Nanobody designs against a PPOX class F420-dependent oxidoreductase

The target was a PPOX class F420-dependent oxidoreductase from Gammaproteobacteria.

Target sequence: MTDPMAQSDLDSDPAHPPEFASAECINLVTRRRNGAEVATPVWFVPWNDKVCLRTATRFGKVKRLRNDPLVRYAACDWDGKVSGPWLEGRAELILATDARATAIDRLLDARYGERRAEMNRLMQAEGMEPIFIAITADAP

Starting nanobody, numbered sequentially along the chain: QVQLQESGGGLVQPGGSLRLSCAASGSISSYLFMGWYRQPPGKQREWVATIFNDGLTVYADSVKGRFAISRDNAKNTVYLQMNDLKPEDTAVYYCNAQETIKSSWGQGTQVTVSS

A model of the two together, with the target as the first chain:
Amino acid sequence: MTDPMAQSDLDSDPAHPPEFASAECINLVTRRRNGAEVATPVWFVPWNDKVCLRTATRFGKVKRLRNDPLVRYAACDWDGKVSGPWLEGRAELILATDARATAIDRLLDARYGERRAEMNRLMQAEGMEPIFIAITADAP
Amino acid sequence: QVQLQESGGGLVQPGGSLRLSCAASGSISSYLFMGWYRQPPGKQREWVATIFNDGLTVYADSVKGRFAISRDNAKNTVYLQMNDLKPEDTAVYYCNAQETIKSSWGQGTQVTVSS
Repeated sequence: MTDPMAQSDLDSDPAHPPEFASAECINLVTRRRNGAEVATPVWFVPWNDKVCLRTATRFGKVKRLRNDPLVRYAACDWDGKVSGPWLEGRAELILATDARATAIDRLLDARYGERRAEMNRLMQAEGMEPIFIAITADAP
Repeated sequence: QVQLQESGGGLVQPGGSLRLSCAASGSISSYLFMGWYRQPPGKQREWVATIFNDGLTVYADSVKGRFAISRDNAKNTVYLQMNDLKPEDTAVYYCNAQETIKSSWGQGTQVTVSS
């Protein structure tokens, strides 16, 4: 019989420091072919032991991830001010037609509320094609 | 925070059926979604199926058409009906209840599909 308190702790992500639970964003670092790093603050949710987010196919981070899926990321505020340690990980691109996208999208809606609902309406009005990213942290 | 307990696992022949249950210690109706995941031997845990608080269901491609997730809010229980089972469905099956940031996991129930 396992400790009931130990079962309730399974919802925490042991690969991610506690700052991720309270941070508004992650600062996501993707790499150009020449190795140059590009940092962008992005909204995120934890799901299936991963850090997940939505973006659009036409943004540079997506092109960079198609070339190099290795990333660095850290908990940060809306302005990108980092509040915890940097992690290394690998990003997977998830098409909007993938069933996983629905879970990620609903989690993001629940976390960010009307600000995100407005952003989604603007993206749809601009004809932007959504795409999702799931980041698996490297082993410690 | 809700506590979850899976049951209904066991040994079954290929082509057979099992129904898994996930009993919750409290109300499940307010969670954003409930889901089933599985961890095959020697592999990472993978998502199987989700039922949202509005009743929408979504499934991994590998189980679509064979598995059905459902819930009974009065009994605070989520089910996974597994039909046409295959050896590759062999795994420990976990129930999950998800809020925006936090989730609760059960201890798992073993399903073994072997001829």

All structures and binding outcomes here are computer predictions, not measurements.

1. D54P/S104A was predicted to bind more weakly than the starting nanobody, which remained the working design. The binder's D54, in CDR2, had formed a salt bridge with R106 on a target helix, while its S104, in CDR3, had no consistent partner. The variant could not be placed reliably on the target. Proline removes the charge and restricts the backbone, making it the likelier cause, though the edits were not separated.

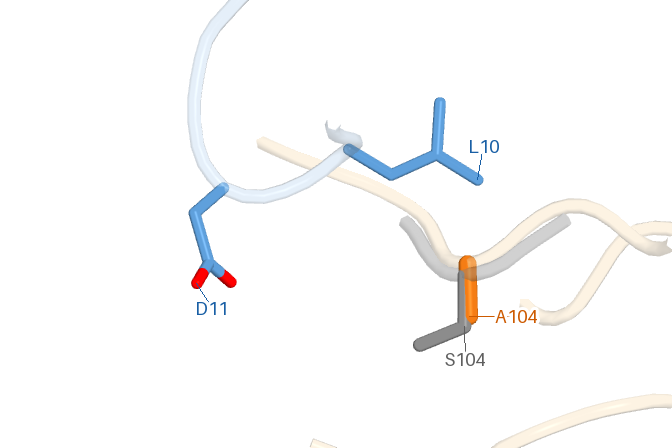
S104A near the target's L10 and D11, with the old side chain in gray, the new one in orange and target residues in blue. Only one of the repeated predictions is pictured each time, with dashes for its possible hydrogen bonds; the text follows the consensus of the predictions, so the two can differ.

2. D54N came out behind in the prediction and was dropped. Asparagine has nearly the shape of aspartate and can still hydrogen bond, but it cannot form a salt bridge with the target's R106. That so conservative an edit left the binding mode uncertain suggests that the negative charge itself mattered.

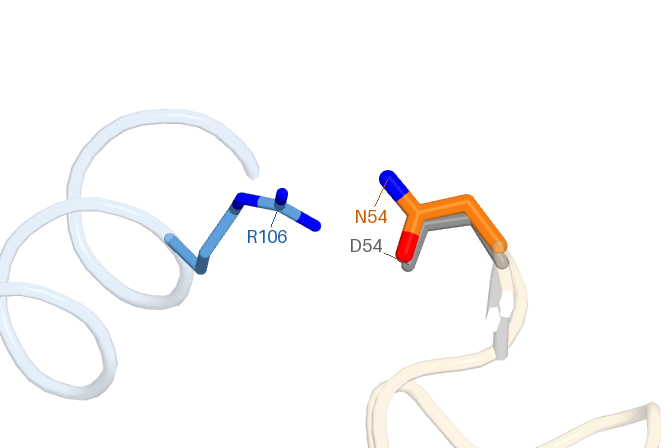
D54N beside the target's R106.

3. S104Y left predicted binding about the same and was not kept. Neither serine nor tyrosine held a persistent contact with the target. This CDR3 position apparently had room for a large ring but offered it nothing useful to rest against.

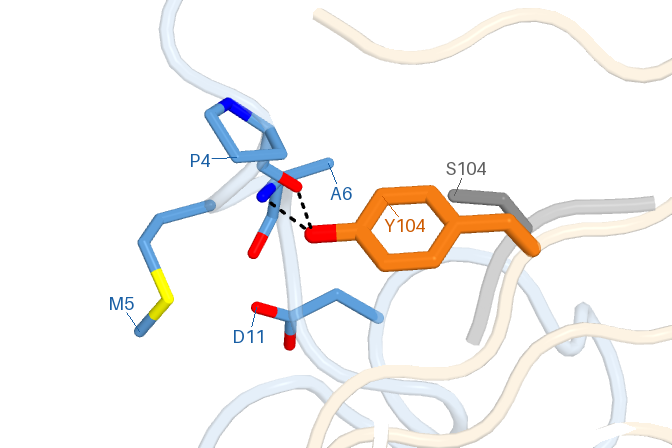
S104Y with the target's P4, M5, A6 and D11.

4. For F33R/Y59L the predicted effect was negative, and the working design stood. The binder's F33, in CDR1, had lain against the target's W47, A103 and L107, a hydrophobic patch where a strand meets a helix. Its Y59, in CDR2, only grazed the target's A99. No dependable complex emerged for the variant. Burying arginine's charge in that patch would probably be costly, although the loss of the tyrosine may have contributed.

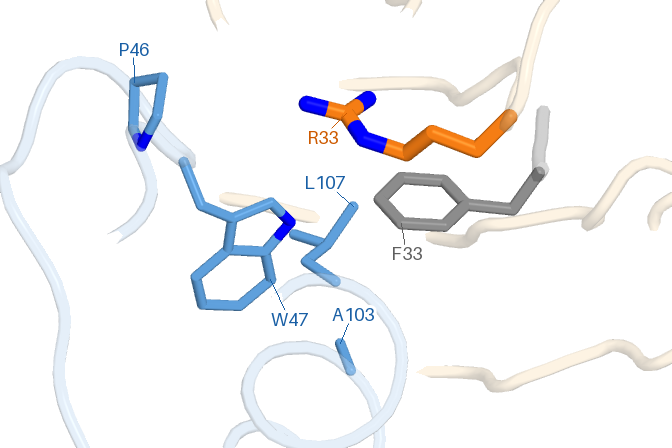
F33R among the target's P46, W47, A103 and L107.

5. E99R/S103Q was predicted to bind more weakly and was set aside. Both CDR3 residues had been peripheral, with E99 brushing the target's L107 and S103 its S8 and L10. Such light contacts do not explain why the variant's placement became uncertain. The charge reversal may have disturbed the loop, or been unwelcome near the arginines of the target helix.

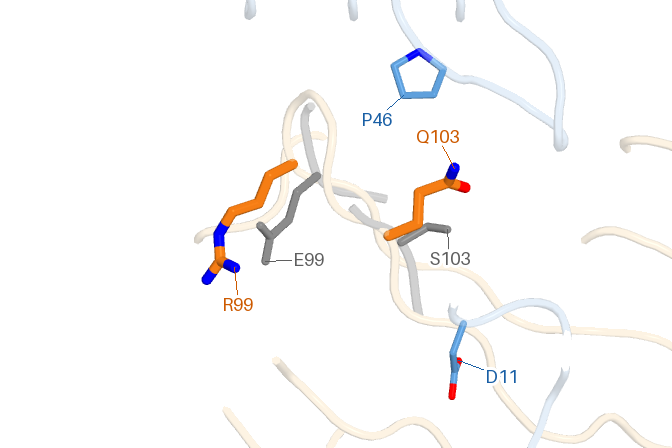
E99R and S103Q with the target's D11 and P46.

6. V58W/S103N also fell behind in the prediction and was discarded. The binder's V58, in CDR2, had made only a glancing contact with the target's A99, and its S103 was again a marginal participant. The variant found no well-defined position on the target. Tryptophan may have been too bulky so close to the helix, but its effect could not be told apart from the asparagine's.

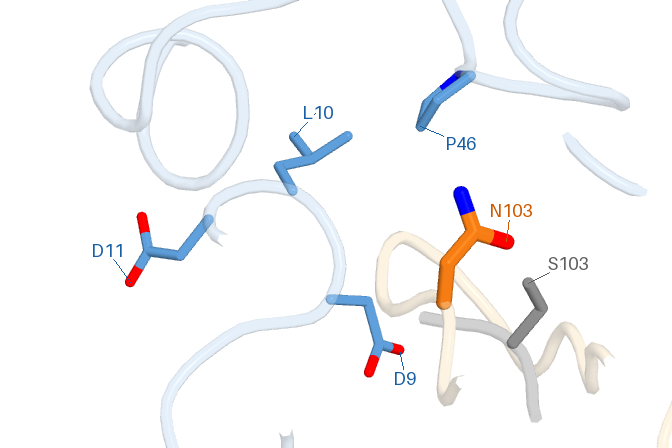
S103N near the target's D9, L10, D11 and P46.

7. The predicted effect of D54G/I101V was negative, so the starting nanobody stayed in place. Glycine removed the carboxylate that paired with the target's R106. Valine shortened a CDR3 side chain that had nestled among the target's A21, P46 and R111. With no trustworthy complex to inspect, the lost charge seemed a sufficient explanation, given design 2, and the cost of the valine remained unknown.

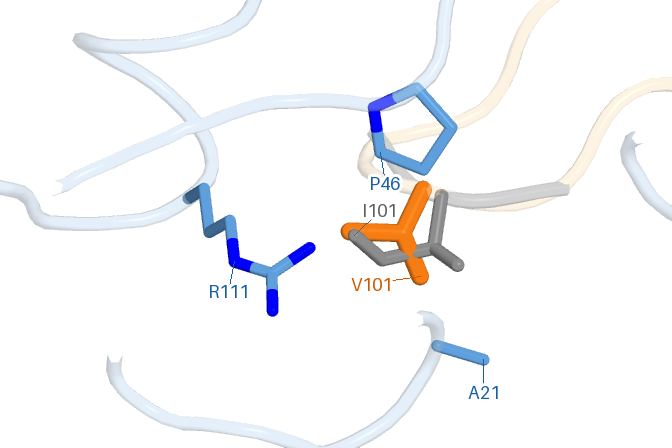
I101V among the target's A21, P46 and R111.

8. F52V was predicted to bind more tightly and became the working design. The CDR2 phenylalanine had covered the target's T102, A103 and R106, whereas valine scarcely reached R106, and the nanobody shifted. The binder's L56 now met the target's T102, its V58 settled against A99, and its framework W47 traded the target's A99 for N48. The binder's Y37 lost a hydrogen bond to the target's W47, and its Q98 left the target's L107. The gain presumably came from this reseating as a whole, since valine itself touched so little.

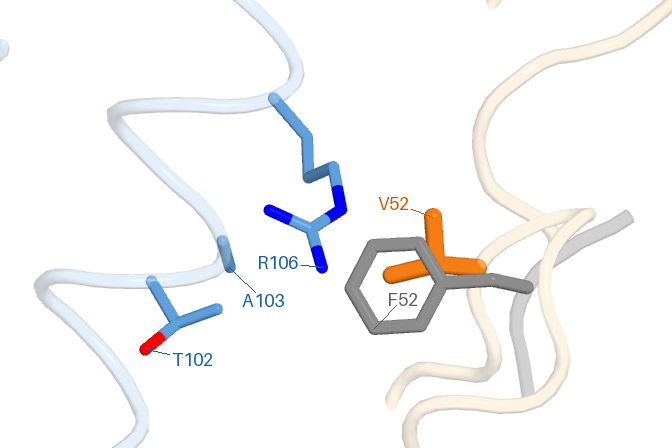
F52V facing the target's T102, A103 and R106.

9. L32S/T50R came out far behind the F52V design in the prediction and was dropped. The binder's L32, in CDR1, had leaned on the target's L107, and its T50, in CDR2, on the target's W47. The variant had no credible docked arrangement. Serine offers little nonpolar surface, and arginine would bring length and charge into a space filled by a small threonine, so either edit could have been responsible.

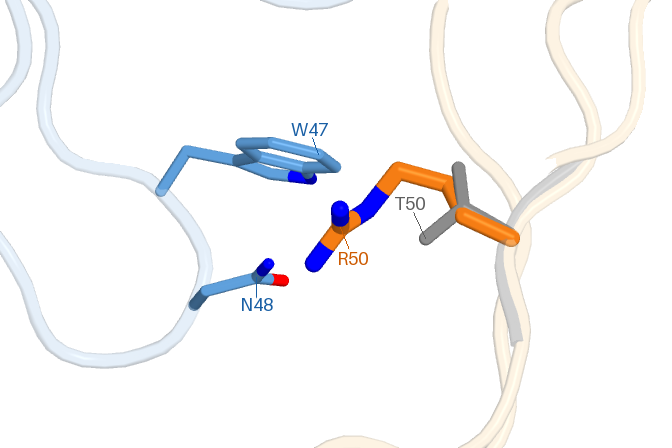
T50R near the target's W47 and N48, with the variant laid onto the earlier design's pose.

10. F33I/L56F was predicted to bind more weakly and was not carried forward. In the working design, the binder's F33 reached the target's W47, A103, R106 and L107, but isoleucine kept only W47 and L107. In CDR2, phenylalanine at 56 retained leucine's contact with the target's T102 and added R106. One reading is that this extra contact at the edge did not repay a poorer fit at the center, though neither edit was tried alone.

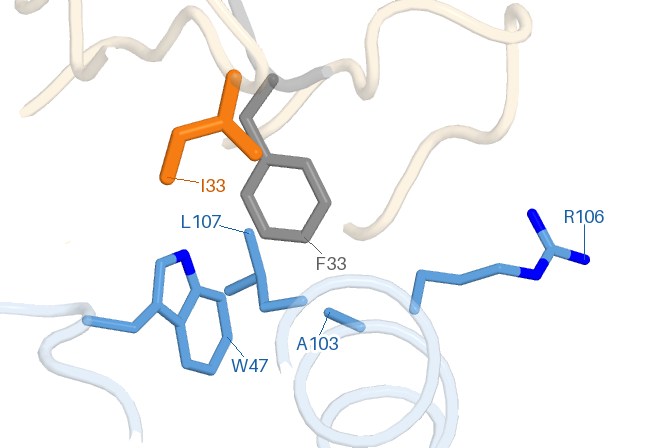
F33I with the target's W47, A103, R106 and L107.

11. F33Y had a strongly negative predicted effect, and phenylalanine was retained. The edit added only a hydroxyl to the ring that sat against the target's W47, A103, R106 and L107, yet the complex was no longer clearly defined. The site probably had neither room nor a hydrogen bond partner for a polar tip.

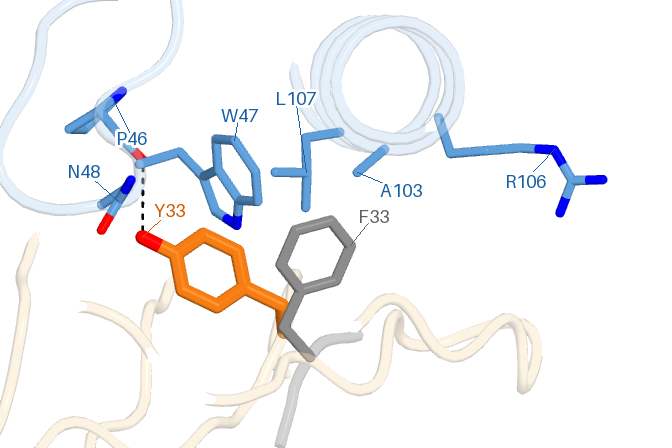
F33Y surrounded by the target's P46, W47, N48, A103, R106 and L107.

12. L32I/V58T was predicted to bind much more weakly and was abandoned. The binder's L32 had contacted the target's L107, and since the shift its V58 had rested on the target's A99 and R100. Isoleucine moves the branch closer to the backbone, while threonine swaps one of valine's methyls for a hydroxyl. Either could have upset a close nonpolar fit, but the variant's placement was too uncertain to say which.

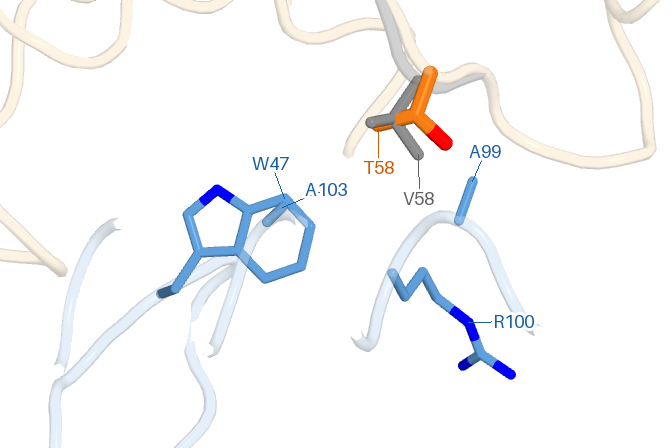
V58T near the target's W47, A99, R100 and A103, with the variant laid onto the earlier design's pose.

13. L32V/L56D finished far behind in the prediction, leaving the working design unchanged. Valine shortened the binder side chain facing the target's L107, and aspartate put a charge where leucine had lain against the target's T102. No reliable binding mode remained. Weakening the hydrophobic contacts of CDR1 and CDR2 together may have been more than the interface could absorb.

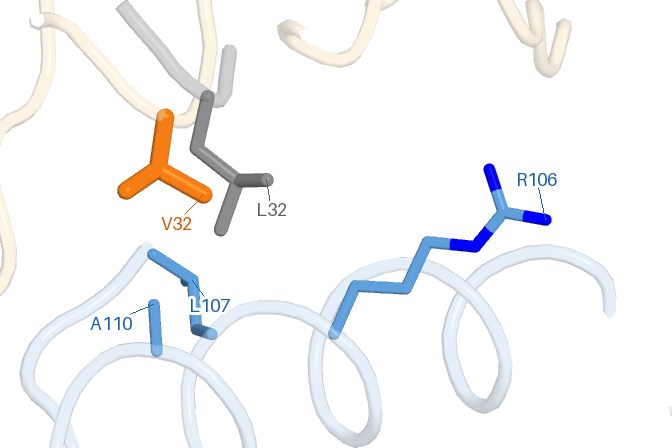
L32V beside the target's R106, L107 and A110.

14. For F33K the predicted effect was large and negative, and the edit was discarded. Lysine replaced the ring that had engaged the target's W47, A103, R106 and L107, and the nanobody no longer docked convincingly. A positive charge in a hydrophobic site, close to the target's R106, was the likely problem, consistent with the arginine in design 4.

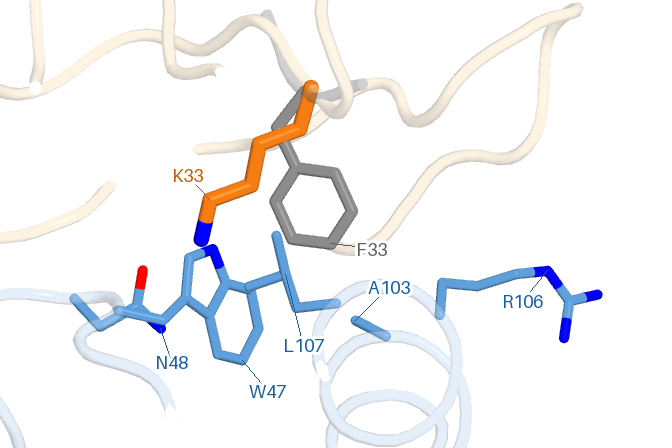
F33K among the target's W47, N48, A103, R106 and L107, with the variant laid onto the earlier design's pose.

15. F33M/T100V came out ahead in the prediction and, with V52 retained, became the working design. Methionine kept only the target's L107 from phenylalanine's contacts. In CDR3, valine lay against the target's A110 and R111 just as threonine had, with a methyl in place of the hydroxyl. The nanobody shifted again: its W47 returned from the target's N48 to A99, its Q98 regained L107, and its V58 moved from A99 to T102, from which its L56 withdrew. Flexible, nonpolar methionine may have eased that movement, and valine may have been cheaper to bury, but the credit belongs to the pair.

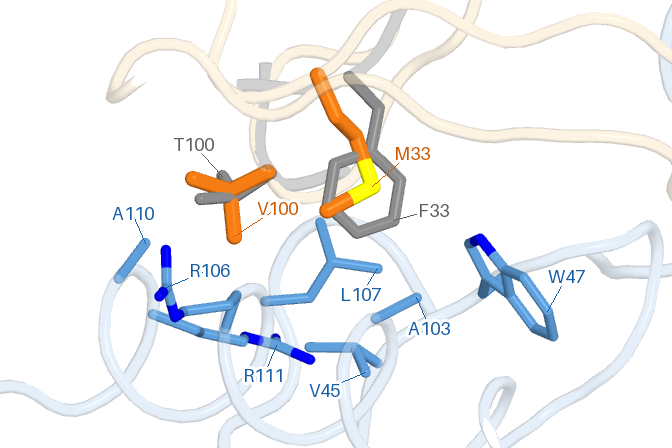
F33M and T100V with the target's V45, W47, A103, R106, L107, A110 and R111.

16. L56Y/V58W was predicted to bind far more weakly than this new working design and was dropped. The binder's L56 had only skimmed the target's T102 and R106, while its V58 sat against T102. With large rings at both positions, the complex could not be modelled with confidence. Crowding against the helix is a reasonable inference, especially as W58 had also appeared in design 6.

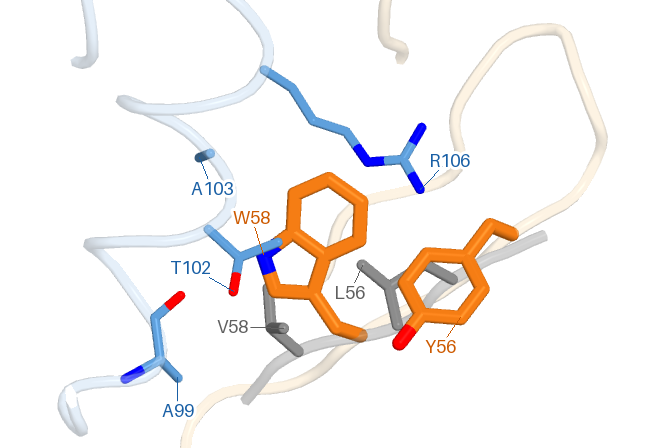
L56Y and V58W facing the target's A99, T102, A103 and R106.

17. The predicted effect of L32I alone was negative, so leucine stayed. Isoleucine preserved the contact with the target's L107 and also reached its A110, so the contacts did not explain the decline. The setback was milder than in design 12, hinting that V58T had added to that loss, although the backgrounds differed.

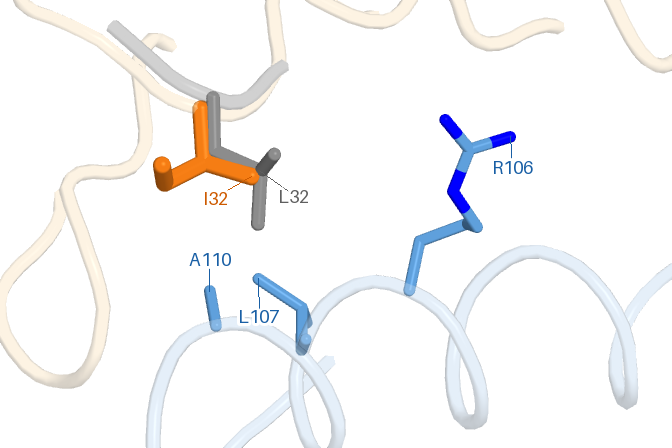
L32I beside the target's R106, L107 and A110.

18. L32T/V52F was predicted to bind more tightly and became the working design. Threonine still touched the target's L107, and the restored phenylalanine again covered the target's T102, A103 and R106. The nanobody shifted, and its Y37 recovered the hydrogen bond to the target's W47. Since removing this same ring had helped in design 8, its value may have depended on its surroundings, which now included T32, M33 and V100. The separate effects of the two edits were not established.

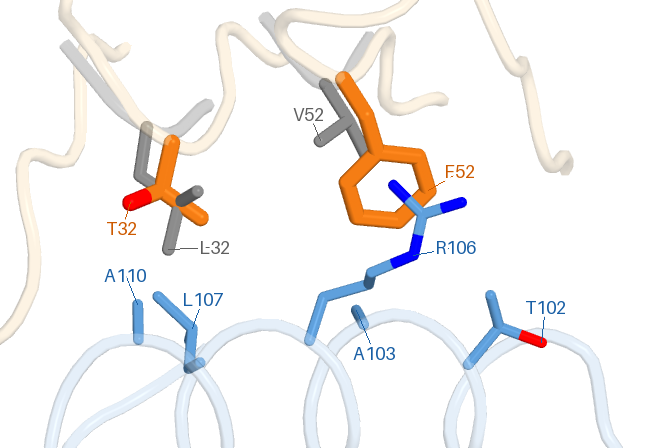
L32T and V52F with the target's T102, A103, R106, L107 and A110.

Design 18 was the best overall. It differed from the start by L32T/F33M/T100V, was predicted to bind far more tightly, and had a confidently modelled interface.

Final nanobody: QVQLQESGGGLVQPGGSLRLSCAASGSISSYTMMGWYRQPPGKQREWVATIFNDGLTVYADSVKGRFAISRDNAKNTVYLQMNDLKPEDTAVYYCNAQEVIKSSWGQGTQVTVSS

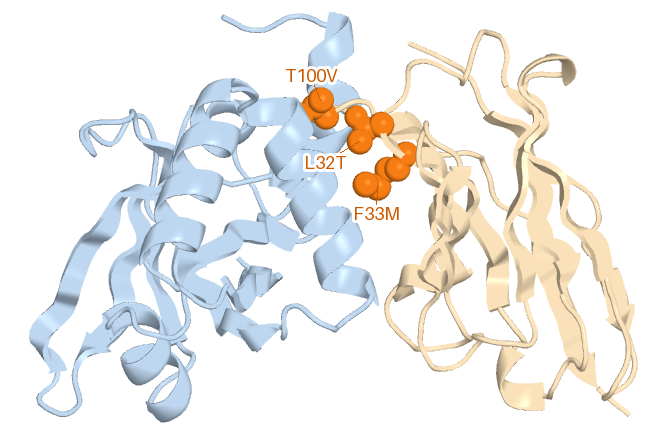
The whole final complex, with the target in pale blue, the binder in pale orange and the side chains that differ from the start as orange spheres.

The predictions favored a binder that laid mostly nonpolar side chains along the target's helical stretch from A99 to R111 and the neighboring strand at P46 and W47. At the center, binder position 33 suited methionine or phenylalanine, against the target's W47, A103 and L107. The binder's T32 and Q98 also met L107, and Q98 hydrogen bonded to the backbone of the target's P46. On one side, the binder's V100 covered the target's A110 and R111, and its I101 fitted among A21, P46 and R111. On the other, its F52 lay over the target's T102, A103 and R106, with a compact V58 at T102, although valine at 52 had been preferred in the starting background.

The favored design also kept its polar anchors, above all a negative charge at binder position 54 for the target's R106. The framework residues were never edited but took part throughout the strand side of the site: R45 paired with the target's D49, Y37 hydrogen bonded to the target's W47 and touched N48, and the binder's own W47 rested on the target's W47, A99 and R100.

The predictions argued against removing the charge at binder position 54, placing a charge or hydroxyl at 33, or using isoleucine at 32. From paired edits only, they also cautioned against tryptophan at 58, arginine at 50 and aspartate at 56. Enlarging position 104 brought no predicted gain, and an added contact was not by itself a sign of a better design.